# Reading a nanobody interface through its side chains

The target was the mitochondrial NADH-ubiquinone oxidoreductase 24 kDa subunit homolog C11E3.12 from *Schizosaccharomyces pombe*, and the binder was a 122-residue nanobody.

Target sequence: MKPIRFFKPENLQLAKAILARYPLRFQSAALVPLLDLAQRQHGTWIPPTAMYEIASLAGVSIDYVHSLILAYPNDFFWRPKKPRVRICNSWMCQQAAEEQGNSNWDSQCRSVATKYGFDVENTGCLGNCFQGPAMWINDKIYGVNTKEKLVDIMEALTQKKN

Starting nanobody: EVQLVESGGGLVQPGGSLRLSCAASGFTFSDFAMGWFRQAPGQEREFVAIITWSGGNTDYEDSAKGRFTISRDNAKNTVYLQMNSLKPEDTGVYFCAASWGLWWDSRGYVFWGQGTQVTVSS

A model of the two together, with the target as the first chain:
């Protein structure tokens, strides 16, 4: 009967070293660094197998680990992040689109982004409106002035090598 | 086949000393934290001592502090319990156990030895 295993060997040793830095009976103070390590190993979120191994290593309940993840929702994620686009709807970006003959630019961007599986939101000024129209794709700001450019960006982001 | 085999128990007078050994086989010993538990007649199995994977940190139940020392030798796959200043209330069966993590509750331990009898006779 083997324990549930998530951490790669090098990260398991680091996790044990992290736990050893805290007084015994207070090792729950190590949970935040352990959750960070698990999220970095997995990518962008913390899977259930990581939660179980952290709970087992630290001698705490799985419910306690899960509640800690929920307590830091801007730092820890328990589901894969869905890619998203934030389309600037500032007046300057609307004017830039109209000057290019794209009075329905927001609708076009939504149609393209949705086809590529992105969640779409509107936002106010992103600080790049003079290169407009502006949008934030995942964590980068783009000035996108043609549908062709948007499609190129979306294909590049969604066609990562498999 | 996982095995934990205790030895070193016996009969001793109050104030005496014993050193328990627990030889481990069938698993990667250094991957596990180790603990000692004892069970007196008519009582539940109780935590005595715990030692971390590398041996760097230890903890003890209150009555054992200052009298007992847990140690491990990962090259020999062995955990020890040095028991000094023994008292009649220390009488019981002593078990070594292995856990993936840091647990003071017997339920956190996955491998158990058969136990060795320690009797402190006044």
């Amino acid at each position: 009967m083997k324990p549930i295993r998530f951490f790669k060997p090098e990260n398991l040793q680091l996790a044990k070293a992290i736990l050893a830095r805290y007084p015994l009976r207070f090792q729950s103070a190590a949970l935040v660094p352990l959750l960070d390590l698990a999220q970095r190993q997995h990518g962008t979120w913390i899977p259930p197998t990581a939660m179980y191994e952290i709970a087992s290593l630290a001698g705490v309940s799985i419910d306690y680990v899960h509640s800690l993840i929920l307590a830091y929702p801007n730092d820890f994620f328990w589901r894969p992040k869905k890619p998203r686009v934030r389309i600037c709807n500032s007046w300057m970006c609307q004017q830039a689109a109209e000057e290019q003959g794209n009075s329905n630019w927001d609708s076009q961007c939504r149609s393209v982004a949705t086809k590529y599986g992105f969640d779409v939101e509107n936002t106010g000024c992103l600080g790049n409106c003079f290169q407009g129209p502006a949008m934030w794709i995942n964590d980068k700001i783009y000035g996108v002035n043609t549908k062709e450019k948007l499609v190129d960006i979306m294909e590049a982001l969604t066609q990562k090598k498999n | 086949e996982v095995q934990l085999v205790e030895s070193g128990g016996g009969l001793v007078q109050p104030g005496g000393s014993l050193r328990l050994s627990c030889a481990a086989s069938g698993f990667t010993f250094s991957d596990f934290a180790m603990g000692w538990f004892r069970q007196a007649p008519g009582q539940e199995r109780e935590f005595v001592a715990i030692i971390t994977w590398s041996g760097g940190n230890t903890d003890y139940e209150d009555s054992a502090k200052g009298r007992f020392t847990i140690s491990r030798d990962n090259a020999k796959n062995t955990v020890y319990l040095q028991m000094n200043s023994l008292k009649p209330e220390d009488t019981g069966v002593y078990f070594c156990a292995a856990s993936w993590g840091l647990w003071w509750d017997s339920r956190g331990y996955v491998f158990w030895g058969q136990g060795t009898q320690v009797t402190v006779s006044s």

Numbering runs sequentially along each chain, without an antibody scheme. All structures and binding effects here were computed, and none has been tested experimentally.

The site combined helices and loops near the target's N-terminus. In the starting model, the nanobody's first binding loop, CDR1, touched target Lys16, while CDR2 lay along the stretch from Lys16 to Arg25. CDR3 spread more widely: its Trp100 met target Pro3, Arg5, Leu12, Glu53 and Leu57, and its Trp104 rested against target Leu24, Arg25 and Gln27.

## p.Trp103Met

The change p.Trp103Met in CDR3 produced a large predicted loss against the starting design. Trp103 had packed against target Ser56 and Gly59 and hydrogen-bonded to the Ser56 backbone. Methionine offers neither a flat ring nor a side-chain hydrogen-bond donor, which may explain why the variant could not be placed reliably.

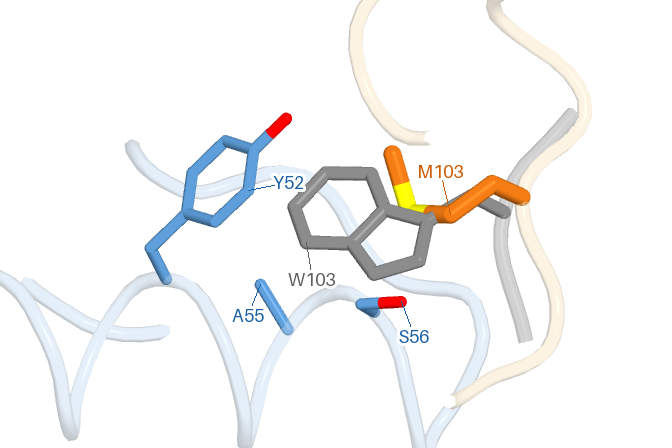
The p.Trp103Met site, old binder overlaid on the new pose, with the old side chain gray, the new one orange, and target Tyr52, Ala55 and Ser56 blue. Each close-up shows one of several predicted models, with close polar atoms joined by dashes; the description keeps to bonds found in a majority of the models.

## p.Asp59Tyr

With p.Asp59Tyr in CDR2, computed binding went down sharply from the start. Asp59 had lain against target Leu24 and formed a salt bridge with Arg25. The new pose was uncertain, plausibly because a bulky, neutral ring cannot replace that charge pairing.

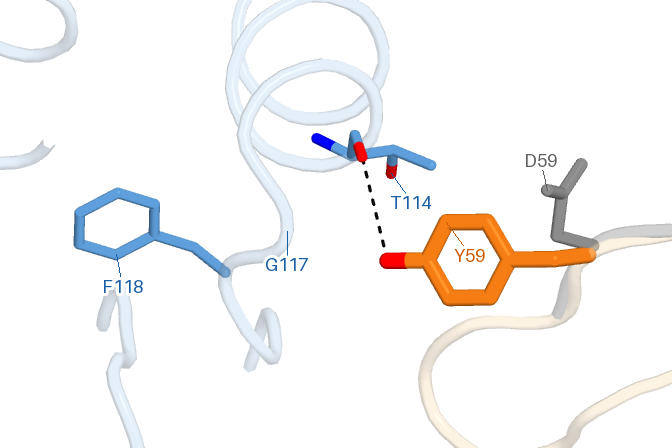
An overlay for p.Asp59Tyr, showing target Thr114, Gly117 and Phe118.

## p.Asp31Ser

The CDR1 variant p.Asp31Ser was a far poorer predicted binder than the start. Asp31 had hydrogen-bonded to target Lys16 through a backbone contact, which serine could in principle keep. Yet no dependable pose emerged, so the negative charge near that lysine may have mattered too.

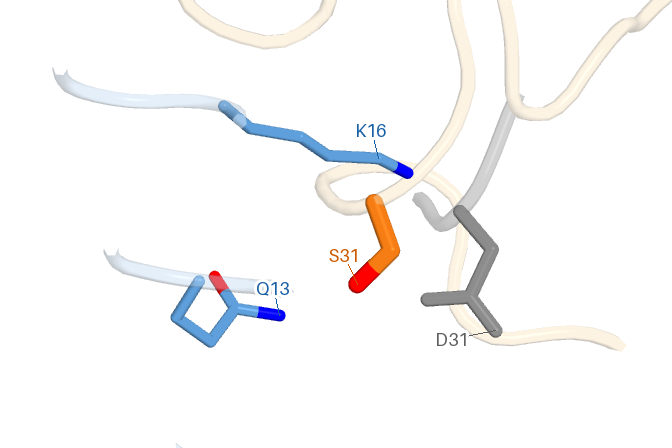
The p.Asp31Ser change beside target Gln13 and Lys16.

## p.Asn57Trp

After p.Asn57Trp in CDR2, the modelled interface deteriorated badly. Asn57 had touched target Leu24 and hydrogen-bonded to the backbone of Ala20. Tryptophan may be too large to sit so near the target's main chain, although the variant's placement was too doubtful to show this.

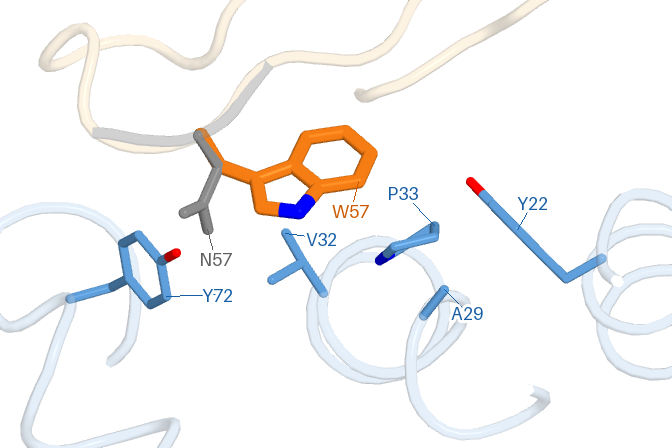
An overlay for p.Asn57Trp, with target Tyr22, Ala29, Val32, Pro33 and Tyr72.

## p.Ile50Met

Also in CDR2, p.Ile50Met underperformed the start in silico by a wide margin. Ile50 had only grazed target Leu24, so its contacts do not explain why methionine left the complex without a convincing pose. The start remained the best design so far.

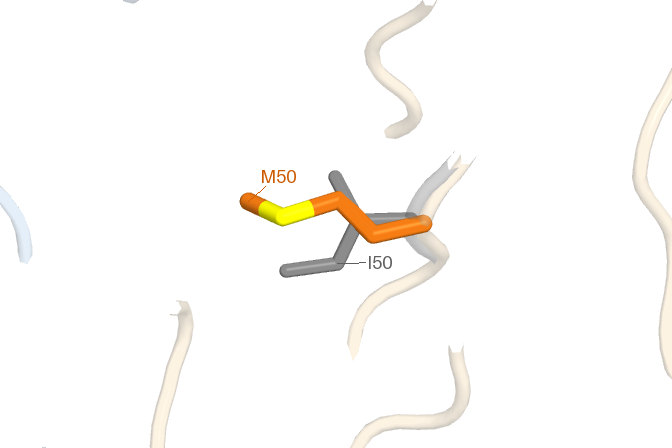
The p.Ile50Met site, with the old binder superimposed on the new pose.

## p.Ile50Leu

At the same position, p.Ile50Leu gave a predicted gain. Leucine brushed target Leu24 as lightly as isoleucine had. The two differ in where they branch, so leucine may have fitted better among the nanobody's own side chains. This variant became the best design so far.

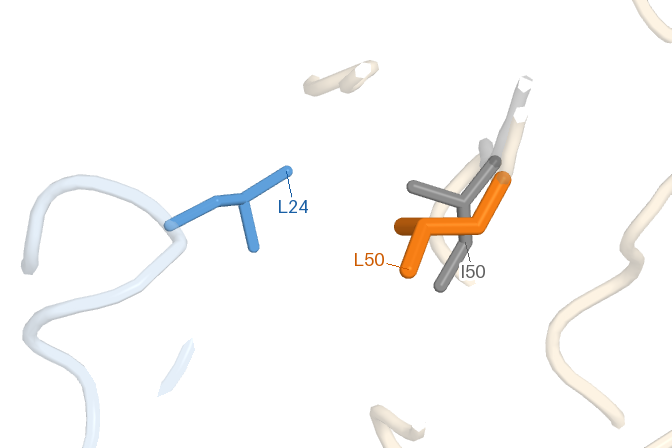
The p.Ile50Leu change near target Leu24.

## p.Asp31Asn and p.Trp53Met

Pairing p.Asp31Asn in CDR1 with p.Trp53Met in CDR2 sent computed binding far below that of the Leu50 design. Both original residues had engaged target Lys16, and Trp53 had also covered Leu19. Losing the charge, the broad ring or both could account for the unreliable pose, and neither change was kept.

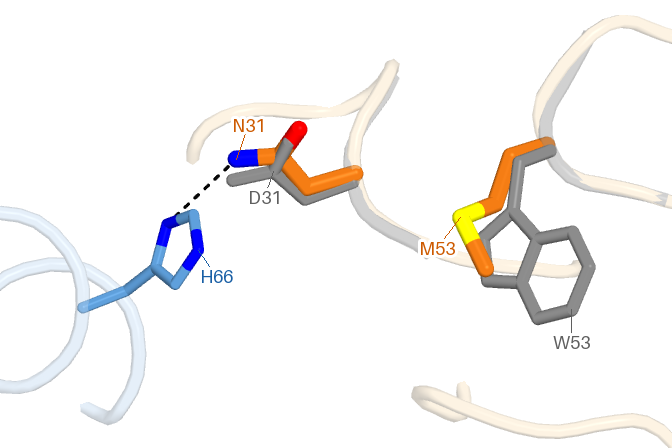
An overlay for p.Asp31Asn and p.Trp53Met, showing target His66.

## p.Asn57Ser and p.Val110Asn

Combining p.Asn57Ser in CDR2 with p.Val110Asn in CDR3 improved the modelled interface greatly. Ser57 rested on target Leu24, just as Asn57 had in the Leu50 design. Val110 had scarcely reached target Met1, whereas Asn110 hydrogen-bonded to the Met1 backbone through both its main chain and its side chain.

An amide suits exposed backbone at a chain end, making those bonds an attractive explanation, but neither change was tried alone. Both were carried forward alongside Leu50.

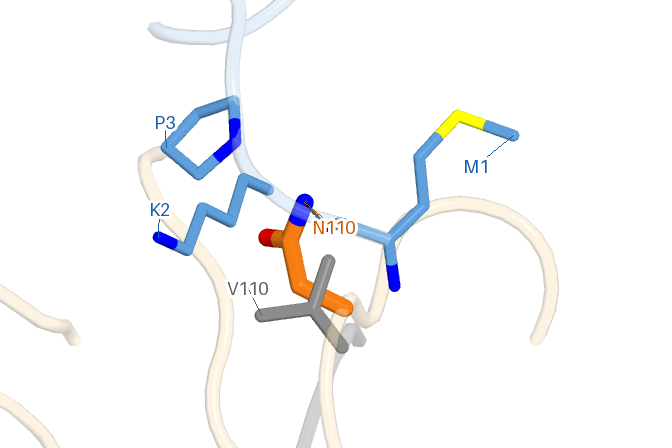
The p.Val110Asn change with target Met1, Lys2 and Pro3.

## p.Phe32Val and p.Leu50Trp

Together, p.Phe32Val in CDR1 and p.Leu50Trp in CDR2 caused a large predicted loss against the best design so far. Phe32 had leaned on target Pro3, while Leu50 had hardly met Leu24. Valine may be too short to reach the proline, or tryptophan may crowd its neighbours. The uncertain model could not distinguish these possibilities.

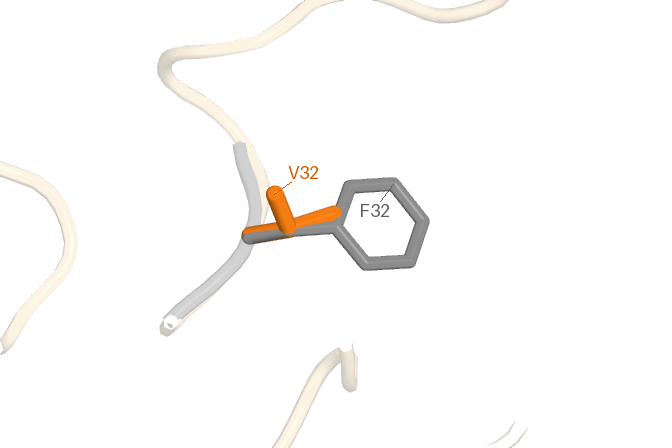
The p.Phe32Val site, with the old binder laid over the new pose.

## p.Phe32Tyr and p.Phe111Tyr

The variant carrying p.Phe32Tyr in CDR1 and p.Phe111Tyr in CDR3 was a slightly better predicted binder. Tyr32 preserved the contact with target Pro3, consistent with the way aromatic rings often stack on proline. Tyr111 settled against target Met1, which Phe111 had only skimmed. That closer fit may have helped, though the small gain belongs to the pair. Both joined the best design so far.

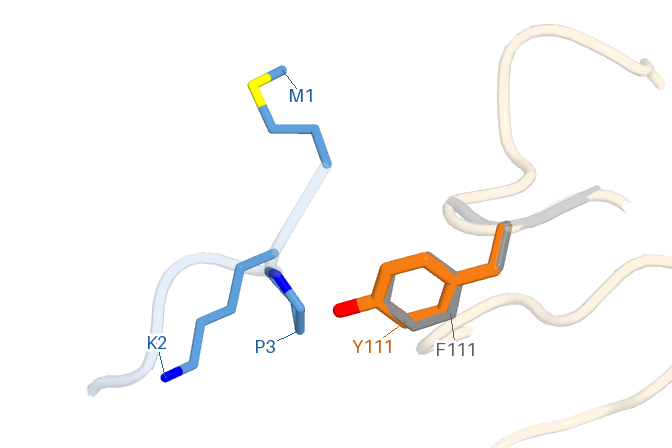
The p.Phe111Tyr change alongside target Met1, Lys2 and Pro3.

## p.Tyr32Pro

With p.Tyr32Pro, computed binding went down steeply from that new baseline. The aromatic ring that had met target Pro3 was gone, and no trustworthy pose remained. Proline also restricts the backbone and may have distorted CDR1.

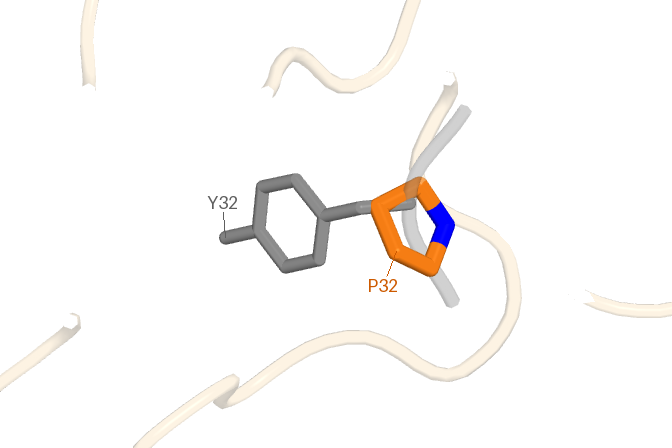
The p.Tyr32Pro site, with the old binder aligned to the new pose.

## p.Tyr32Phe and p.Gly101Asn

The combination of p.Tyr32Phe and p.Gly101Asn heavily underperformed the best design so far in silico. Tyr32 had contacted target Pro3, and Gly101 in CDR3 had lightly touched target Ser56 and Leu57. The variant's own contacts could not be assigned with confidence. Since Phe32 had sat against Pro3 in earlier designs, suspicion falls on Asn101, although it was not tested separately.

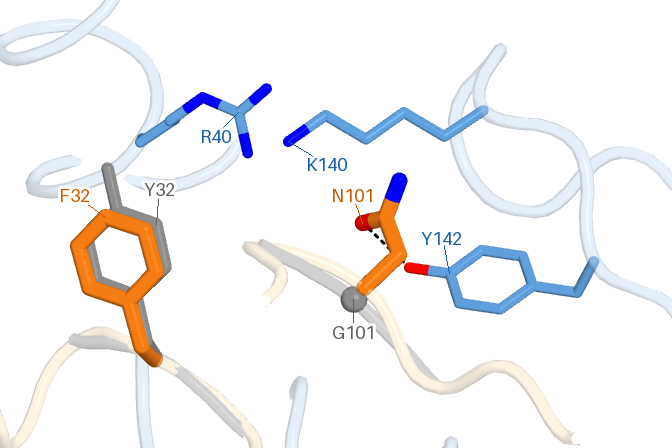
An overlay for p.Gly101Asn and p.Tyr32Phe, with target Arg40, Lys140 and Tyr142.

## p.Leu50Thr

Following p.Leu50Thr, the modelled interface deteriorated severely. Leucine's faint contact with target Leu24 hardly explains why the pose became doubtful. Threonine is smaller and more polar, and flexible methionine had also fared poorly, so this position may need a branched, fully nonpolar side chain to support the binding loops.

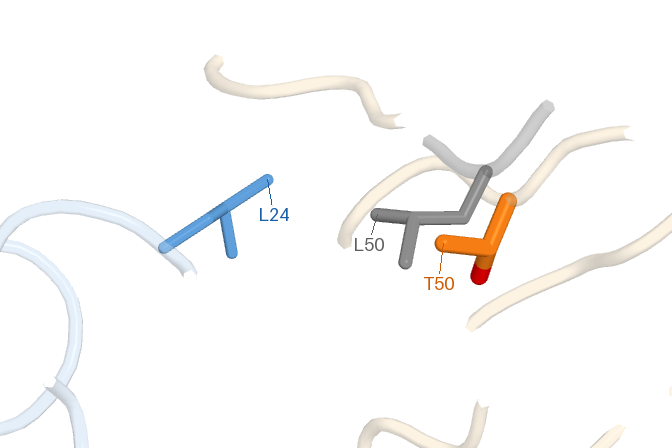
The p.Leu50Thr change next to target Leu24.

## p.Tyr32Phe and p.Leu102Phe

Making p.Tyr32Phe together with p.Leu102Phe yielded a much poorer predicted binder than the best design so far. Tyr32 had rested on target Pro3, while Leu102 in CDR3 had packed against target Gln27 and shared a main-chain hydrogen bond with Leu57. A larger ring at 102 might push those backbones apart, but the paired changes and an unsettled pose leave this a guess.

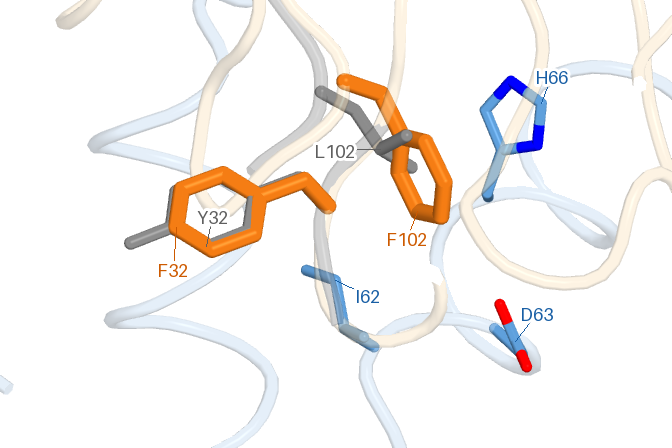
An overlay for p.Leu102Phe and p.Tyr32Phe, showing target Ile62, Asp63 and His66.

## p.Gly101Ile

On its own, p.Gly101Ile brought a large predicted loss. Gly101 had made only glancing contact with target Ser56 and Leu57, yet with isoleucine the nanobody had no clear placement. Glycine may allow a turn or a close approach that larger residues prevent, which would also fit the Asn101 variant.

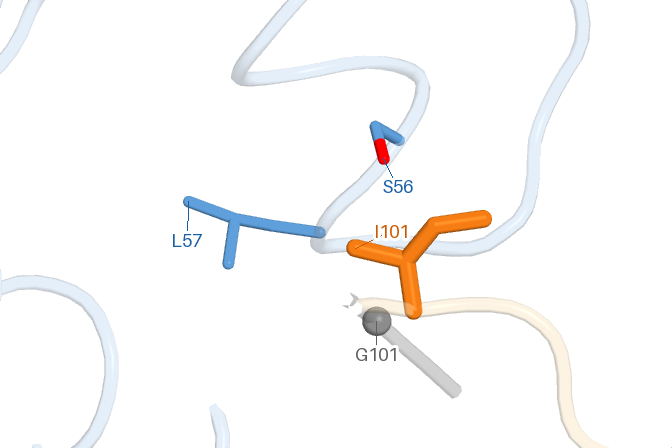
The p.Gly101Ile change beside target Ser56 and Leu57.

## The best design overall

The top-ranked design carried p.Phe32Tyr, p.Ile50Leu, p.Asn57Ser, p.Val110Asn and p.Phe111Tyr. It far outperformed the start in silico, and its interface was modelled with confidence.

Final nanobody: EVQLVESGGGLVQPGGSLRLSCAASGFTFSDYAMGWFRQAPGQEREFVALITWSGGSTDYEDSAKGRFTISRDNAKNTVYLQMNSLKPEDTGVYFCAASWGLWWDSRGYNYWGQGTQVTVSS

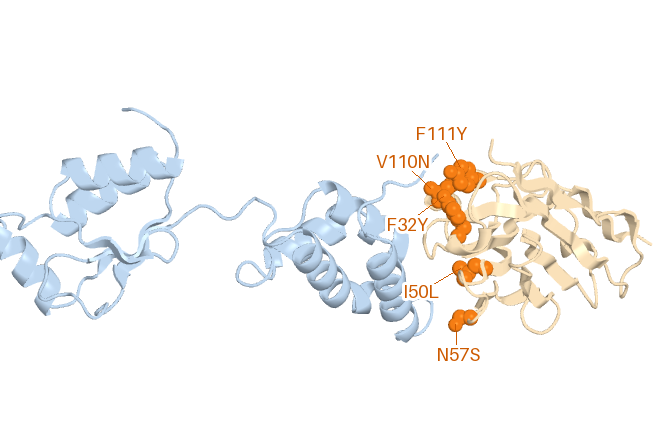
The whole final complex, with the target pale blue, the nanobody pale orange and side chains that differ from the start as orange spheres.

## What this target wants from a binder

The predictions favor a CDR3 that combines broad rings with hydrogen bonds to the target's backbone. Binder Trp103 covered target Ser56, Gly59 and Val60, and Leu102 paired with the main chain of target Leu57. Trp100 and Trp104 also packed extensively, though neither was varied. At target Met1, the favored arrangement was an amide at binder position 110 and tyrosine at 111, each introduced as part of a pair.

In the other loops, the models favor acids opposite basic residues: binder Asp31 and Asp59 ended in salt bridges with target Lys16 and Arg25, respectively. They also favor aromatic rings at binder position 32, against target Pro3, and at 53, against Lys16 and Leu19. Near target Leu24, the best combination was leucine at 50 and a small polar residue at 57.

The predictions argue against removing those charges or rings, adding bulk at 57 or 102, or replacing Gly101. Positions 50 and 101 deserve particular care, because both scarcely touched the target, yet a single change at either could cause a large predicted loss.